Side-chain replacements in a minibinder against a lumazine-binding protein

The target is a lumazine-binding protein from Christiangramia.

Target sequence: MKKIIFAAILLLNMTAFSQTEDSLNTPKKLVEDFFKAFHEQDTVKLKSFAVDGMKLQSVSTDTDGNTKITSEVFSKFIKGIASIPSEVPFKEELHEFKIEENGLLATVTTPYSFYYNGNFSHCGVNSFQLVKFDGEWKIVYLIDTRTKKDCN

Starting binder sequence: QEVPLSPEDKELLKELRIALFRAMIEANERNGEPISSEILFAFYKAIEYFEKDPEALKKALEYFKALKAQ

Co-folded model of the target and the binder:
Amino acid sequence: MKKIIFAAILLLNMTAFSQTEDSLNTPKKLVEDFFKAFHEQDTVKLKSFAVDGMKLQSVSTDTDGNTKITSEVFSKFIKGIASIPSEVPFKEELHEFKIEENGLLATVTTPYSFYYNGNFSHCGVNSFQLVKFDGEWKIVYLIDTRTKKDCN
Amino acid sequence: QEVPLSPEDKELLKELRIALFRAMIEANERNGEPISSEILFAFYKAIEYFEKDPEALKKALEYFKALKAQ
């Protein structure tokens, strides 16, 4: 009786581990892997997470207090990240994930703080739009905010 | 296209790249604005220019050597 119960518990743990691996194909995991590749400056992996020609936008406030929005092709963003000298560390720290998944579409919102060479630079919020293609999540749109104000 | 460089010139280029990047970031920080992808892409284009033009790279390294000697 006790040995059969132990074996059943072990089998349940093995199936729970398998369920955990299946759950790693998620919008959250995609965004985590995106920022891992971002920090590694791995341009091949970064490109693989997005659709071809993915649009990226950034929102900030100019010195007069007016809202400014810029647009960039994702390939140019990747080149900029790759150009940062490897001797100069940078980090985007994600504070939380707000996720809404609805069939083939997902939205991931991540408040963040950005550090250059160990020093605080700015904060903001990332908003990812993801679409599922053949069982694989891809980024189709990314917009962020960037500010030095009210950062904790 | 890689530019064939001596070990000494490779180290000097690394120092130049770091110095340029820090100068760019410091100027941006003085304005009180967040680092932008436009600034990072401009830095990429500057590095790309030198990678594609060996004579321009040679001149830039000679100039940097002179500045360091001051």

All structures and binding effects here are computed estimates that only experiments could confirm.

The first variant makes F21W, E38A and Y44K in the starting binder, our initial reference. F21 sits in helix 1 against target I84, P85, V88 and Y116. In helix 2, E38 grazes target T70 and E72, and Y44 rests on K79 and S83. Predicted binding deteriorates sharply. No reliable complex emerges, so new contacts cannot be read. Tryptophan may crowd the hydrophobic patch, or lysine may be repelled by target K79.

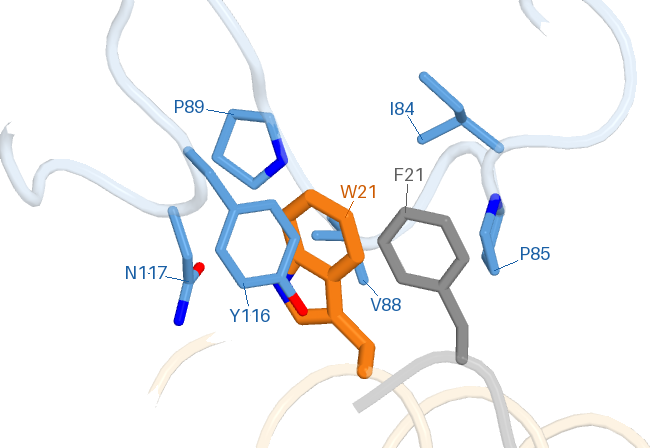
F21W overlaid on the reference pose near target I84, P85, V88 and Y116, with the old side chain gray, the new one orange and target residues blue. Throughout, dashed lines are the polar contacts of just the one model drawn; some don't hold up in repeat predictions, and the text doesn't count them.

Next come F21N, E29W and E38K. Besides the F21 and E38 contacts just described, these involve the salt bridge from binder E29 to target K148. The combination seems to hurt predicted binding badly. The binder's placement becomes uncertain. Losing a hydrophobic ring, losing a salt bridge and reversing a charge could each contribute.

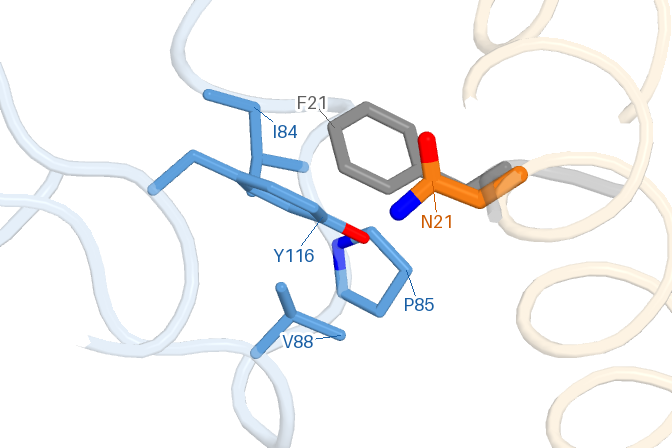
F21N overlaid on the reference pose near target I84, P85, V88 and Y116.

F43W and Y44R replace neighbors in helix 2, both lying against target S83, with Y44 also reaching K79. Computationally, this variant compares very unfavorably with the reference. It finds no dependable binding position. Tryptophan may be too bulky, and arginine puts positive charge beside target K79.

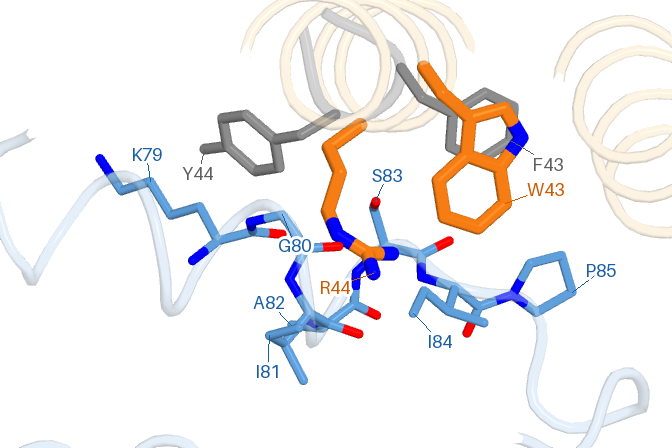
F43W and Y44R overlaid on the reference pose along target K79 through P85.

S36L, S37A and E38D span the entry to helix 2. Binder S36 brushes target R146, S37 is loosely near E72, F77 and R146, and E38 is near T70 and E72. These replacements are expected to lower affinity greatly. The complex is too uncertain to interpret, and such light contacts hardly explain the loss. Serines often cap helices, so the binder's own shape may suffer.

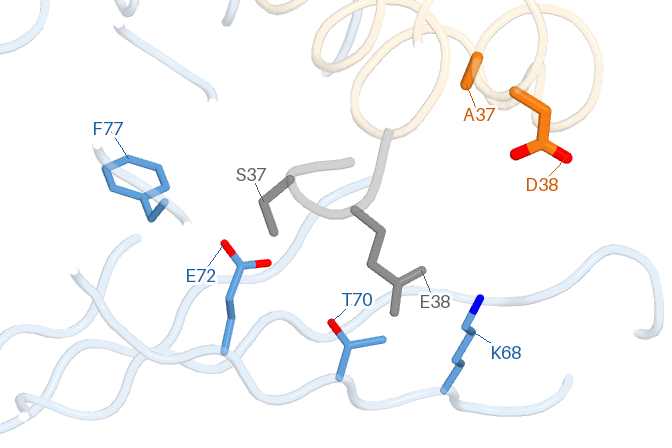
S37A and E38D overlaid on the reference pose near target T70, E72 and F77.

The following variant combines I25V, I35H and Y44N. Both isoleucines touch target Y116, the backbone of loop residue I35 hydrogen-bonds to R146, and Y44 lies along K79 and S83. The set is predicted to be highly unfavorable for binding. No trustworthy arrangement results. All three replacements reduce nonpolar character, plausibly weakening the packing, though none can be blamed individually.

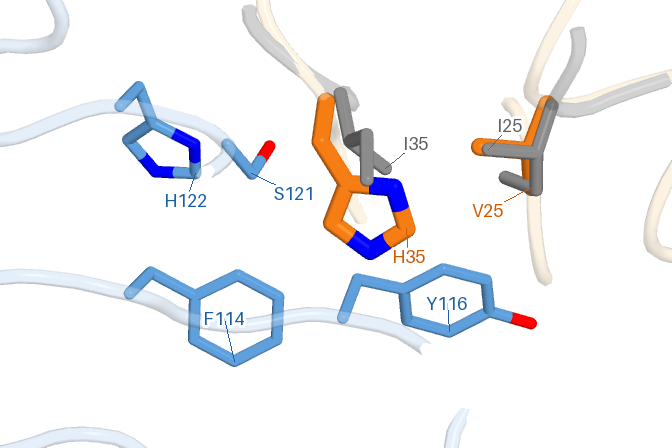
I25V and I35H near target F114, Y116, S121 and H122.

R17K, R22K and K65R exchange one basic residue for another. In helix 1, R17 hydrogen-bonds to the target's S83 backbone and touches P85, while R22 skims N117. K65, in helix 3, has no lasting target contact. By prediction, this variant plausibly binds about as well as the reference. K17 loses the hydrogen bond and only brushes P85, K22 settles against V88, and R65 stays clear. Either that bond matters little or the new contact compensates. The starting design remains the reference.

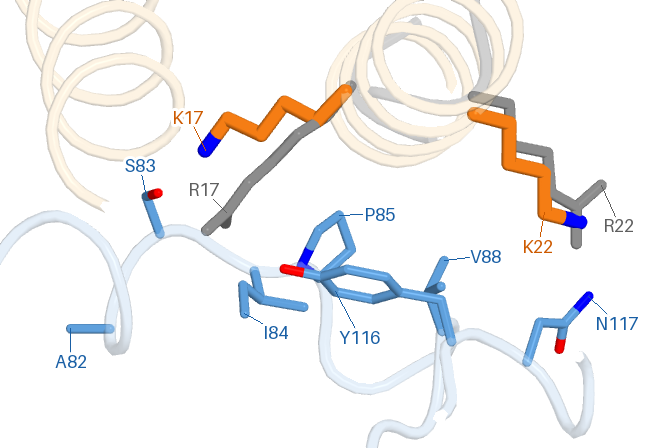
R17K and R22K near target S83, P85, V88 and N117.

F41Q replaces a helix 2 ring that lies against target K76 and K79. Modelled binding falls far below the reference. The binder can no longer be placed reliably, and here a single replacement is responsible. Lysines have long hydrocarbon stems, and glutamine probably covers them less well than a flat ring does.

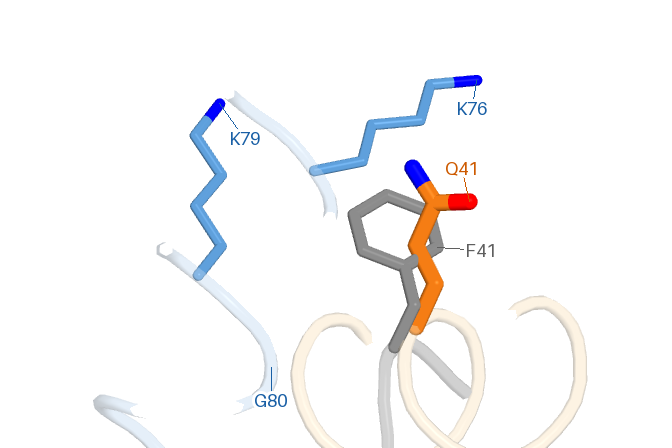
F41Q overlaid on the reference pose near target K76, K79 and G80.

F41Y changes the same residue, again beside target K76 and K79. In the model, the change seems to help. Y41 touches the same lysines, so the contacts alone do not explain the gain. Tyrosine keeps the ring that glutamine lacks, and its hydroxyl may suit the charged, wet surroundings. This variant becomes the reference.

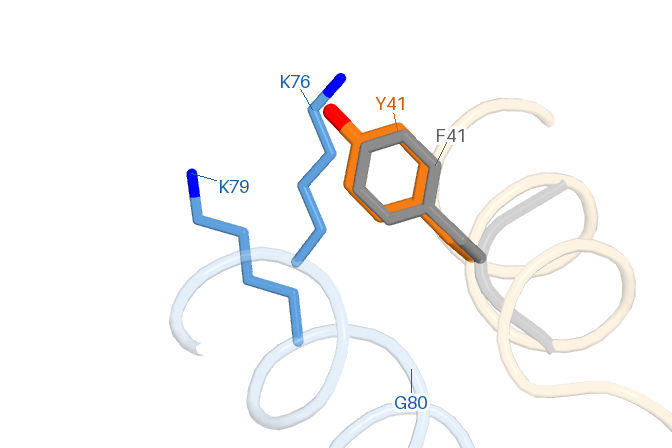
F41Y beside target K76, K79 and G80.

K14R comes paired with Y63A. K14, in helix 1, leans on target E87 and forms a salt bridge with it, whereas Y63, in helix 3, makes no persistent target contact. Computationally, the pair compares favorably with the reference. R14 keeps the salt bridge with less packing, and A63 remains off the interface. Arginine's broad charged group may pair better with glutamate, but an indirect effect of A63 is also possible. Both are carried forward.

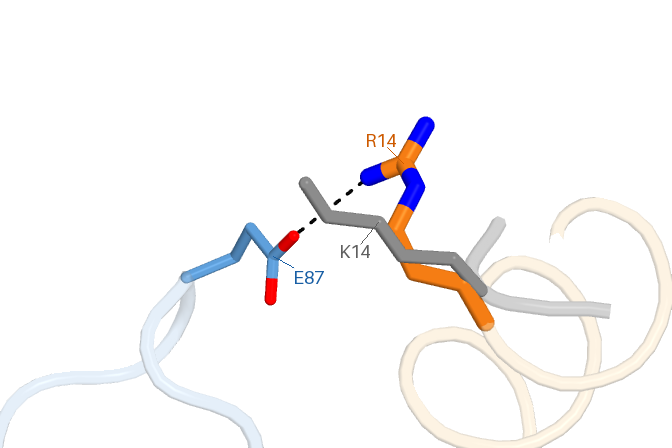
K14R beside target E87.

I18V shortens a helix 1 residue that contacts target P85 and E87. It is expected to leave affinity intact. V18 keeps both partners, while binder R14 moves against E87 and binder E38 loses touch with T70. The extra carbon appears dispensable, and the reference stays unchanged.

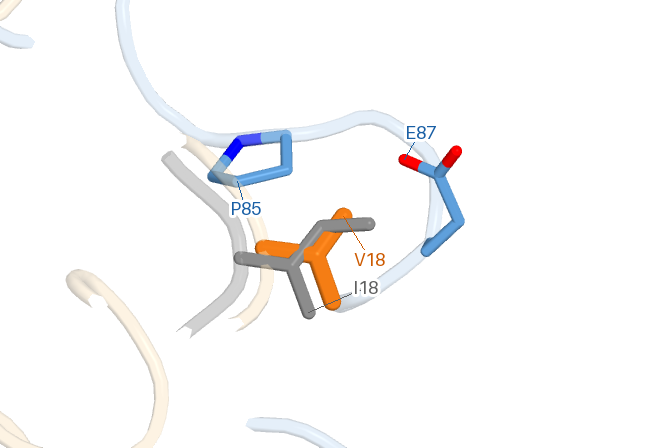
I18V near target P85 and E87.

I35V and S37G trim the loop and the start of helix 2. I35 touches target Y116 and bonds through its backbone to R146, while S37 lightly meets L56, E72, F77 and R146. The pair is predicted to be unfavorable for binding. V35 keeps both interactions, and G37 only grazes E72 and R146. Binder R14 gains packing with E87, but binder R17, P34 and E38 lose it with P85, R146 and T70, respectively. Smaller side chains and glycine's flexibility may loosen the fit.

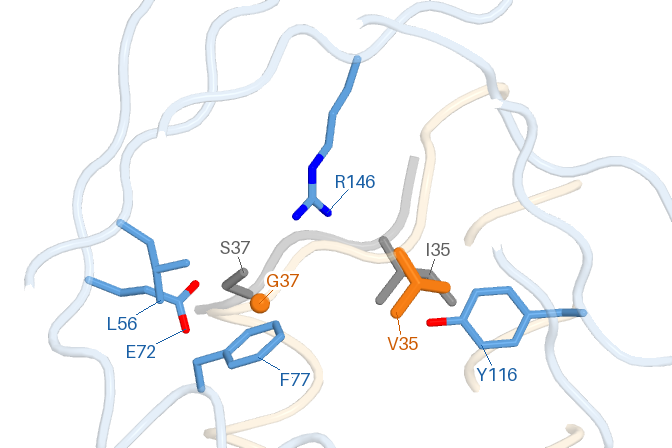
I35V and S37G near target L56, E72, F77, Y116 and R146.

R22Y, E33I and S37D all alter lightly engaged residues. Binder R22 skims target E87 and V88, loop residue E33 skims T63 and K148, and S37 sits by L56, E72, F77 and R146. The prediction is that this variant plausibly binds much worse. Its position on the target is unresolved. Aspartate could be repelled by target E72, and the other replacements remove charges near oppositely charged target residues.

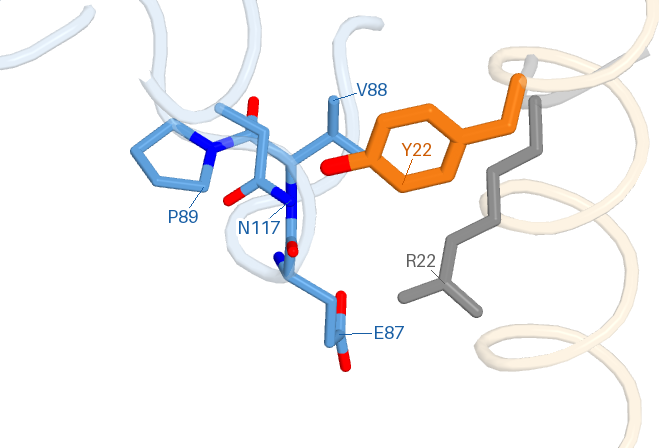
R22Y overlaid on the reference pose near target E87, V88, P89 and N117.

R17K, I18V and N28A all fall in helix 1. R17 now hydrogen-bonds to the backbone of target A82 and S83 and rests on S83 and P85. I18 contacts P85 and E87, and N28 brushes S121 and K148. Predicted binding improves over the reference. K17 merely grazes P85, V18 keeps its partners, A28 stays loosely near K148, and binder F43 gains contact with P85. Alanine may stabilize the helix, and the first two replacements appeared earlier in neutral variants, but N28A is never tested alone. All three enter the reference.

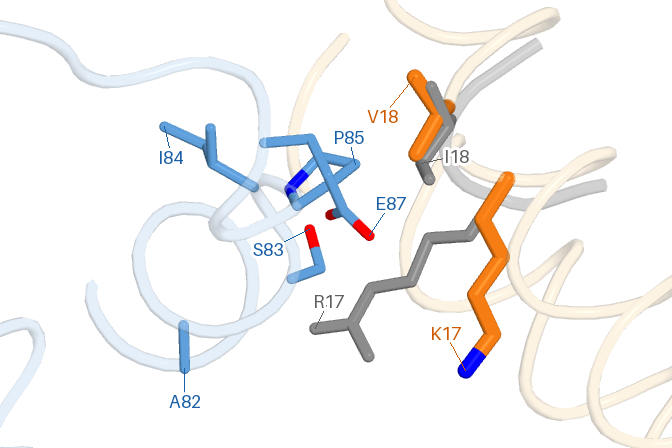
R17K and I18V near target A82, S83, P85 and E87.

I35V is then tried by itself, at the loop residue that meets target Y116 and R146. The change seems to hurt computed binding. V35 still touches Y116 but loses the backbone bond to R146. Binder S37 gains a hydrogen bond to E72, while binder F43 leaves P85. The earlier V35 variant kept the backbone bond and also declined, so reduced bulk against Y116 is the likelier shared cause.

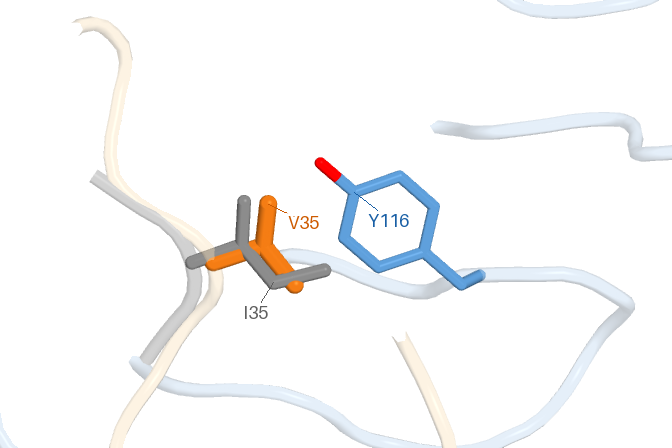
I35V beside target Y116.

I25L reshapes the helix 1 residue that also lies against target Y116. Computationally, it binds comparably to the reference. L25 keeps the contact, suggesting that either branching pattern supplies enough hydrophobic surface. It is not carried forward.

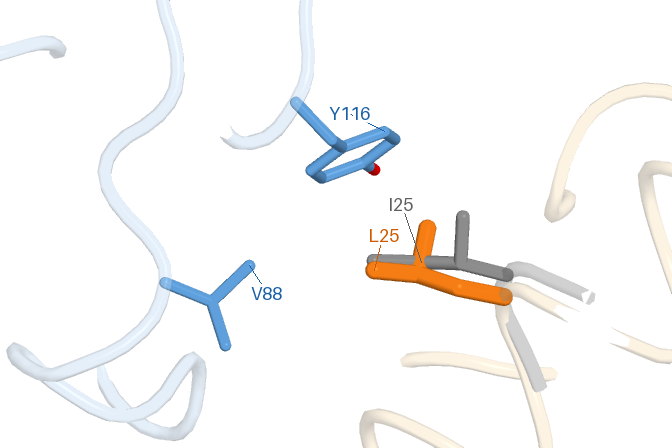
I25L near target V88 and Y116.

S37A removes a hydroxyl that, in the current reference, hydrogen-bonds to target R146. Affinity is expected to stay about the same. A37 rests against target E72 instead, and binder E38 loses its backbone hydrogen bond to E72. The new packing may offset those losses. This hints that the earlier triple containing S37A suffered from S36L, E38D or the combination, although the background differs. S37 is retained.

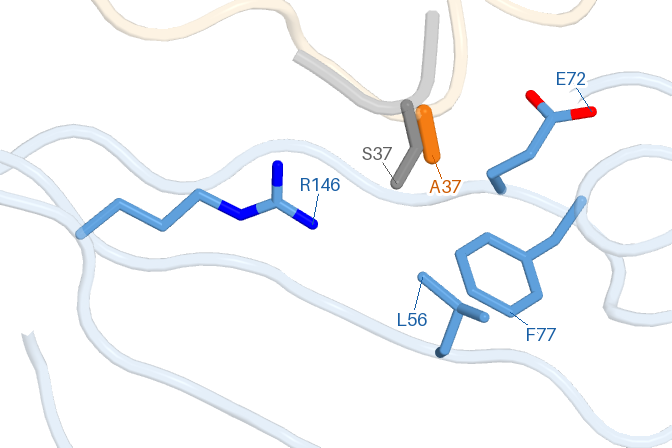
S37A near target L56, E72, F77 and R146.

The best design overall carries K14R, R17K, I18V, N28A, F41Y and Y63A. It is predicted to bind far better than the start, with a confidently modelled interface.

Final binder sequence: QEVPLSPEDKELLRELKVALFRAMIEAAERNGEPISSEILYAFYKAIEYFEKDPEALKKALEAFKALKAQ

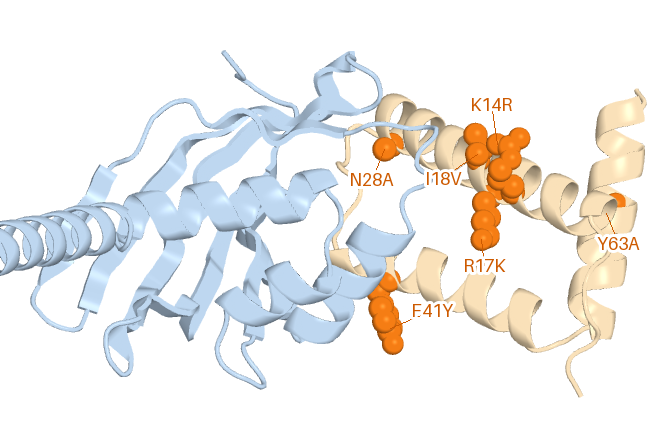
The final complex, with the target pale blue, the binder pale orange and side chains that differ from the start as orange spheres.

For this target, the predictions favor a hydrophobic center with complementary charges around it. Binder F21 covers target I84, P85, V88 and Y116. Isoleucine or leucine at binder position 25 also meets Y116, as does position 35, where isoleucine is preferred and its backbone bonds to R146. Binder P34 fits against target H122 and R146 through K148, and valine suffices at binder position 18.

Along helix 2, the models favor an aromatic ring at position 41, preferably tyrosine, against target K76 and K79. Binder L40, F43 and Y44 cover the adjoining target stretch from K79 to P85. The best design also pairs binder R14 with target E87 and binder E29 with K148, and position 37 accepts serine or alanine.

The clearest replacements to avoid are F41Q and I35V. Every variant altering binder F21, E38 or Y44 is also predicted to bind far worse, but each includes other replacements, so keeping those residues is a precaution rather than a demonstrated requirement.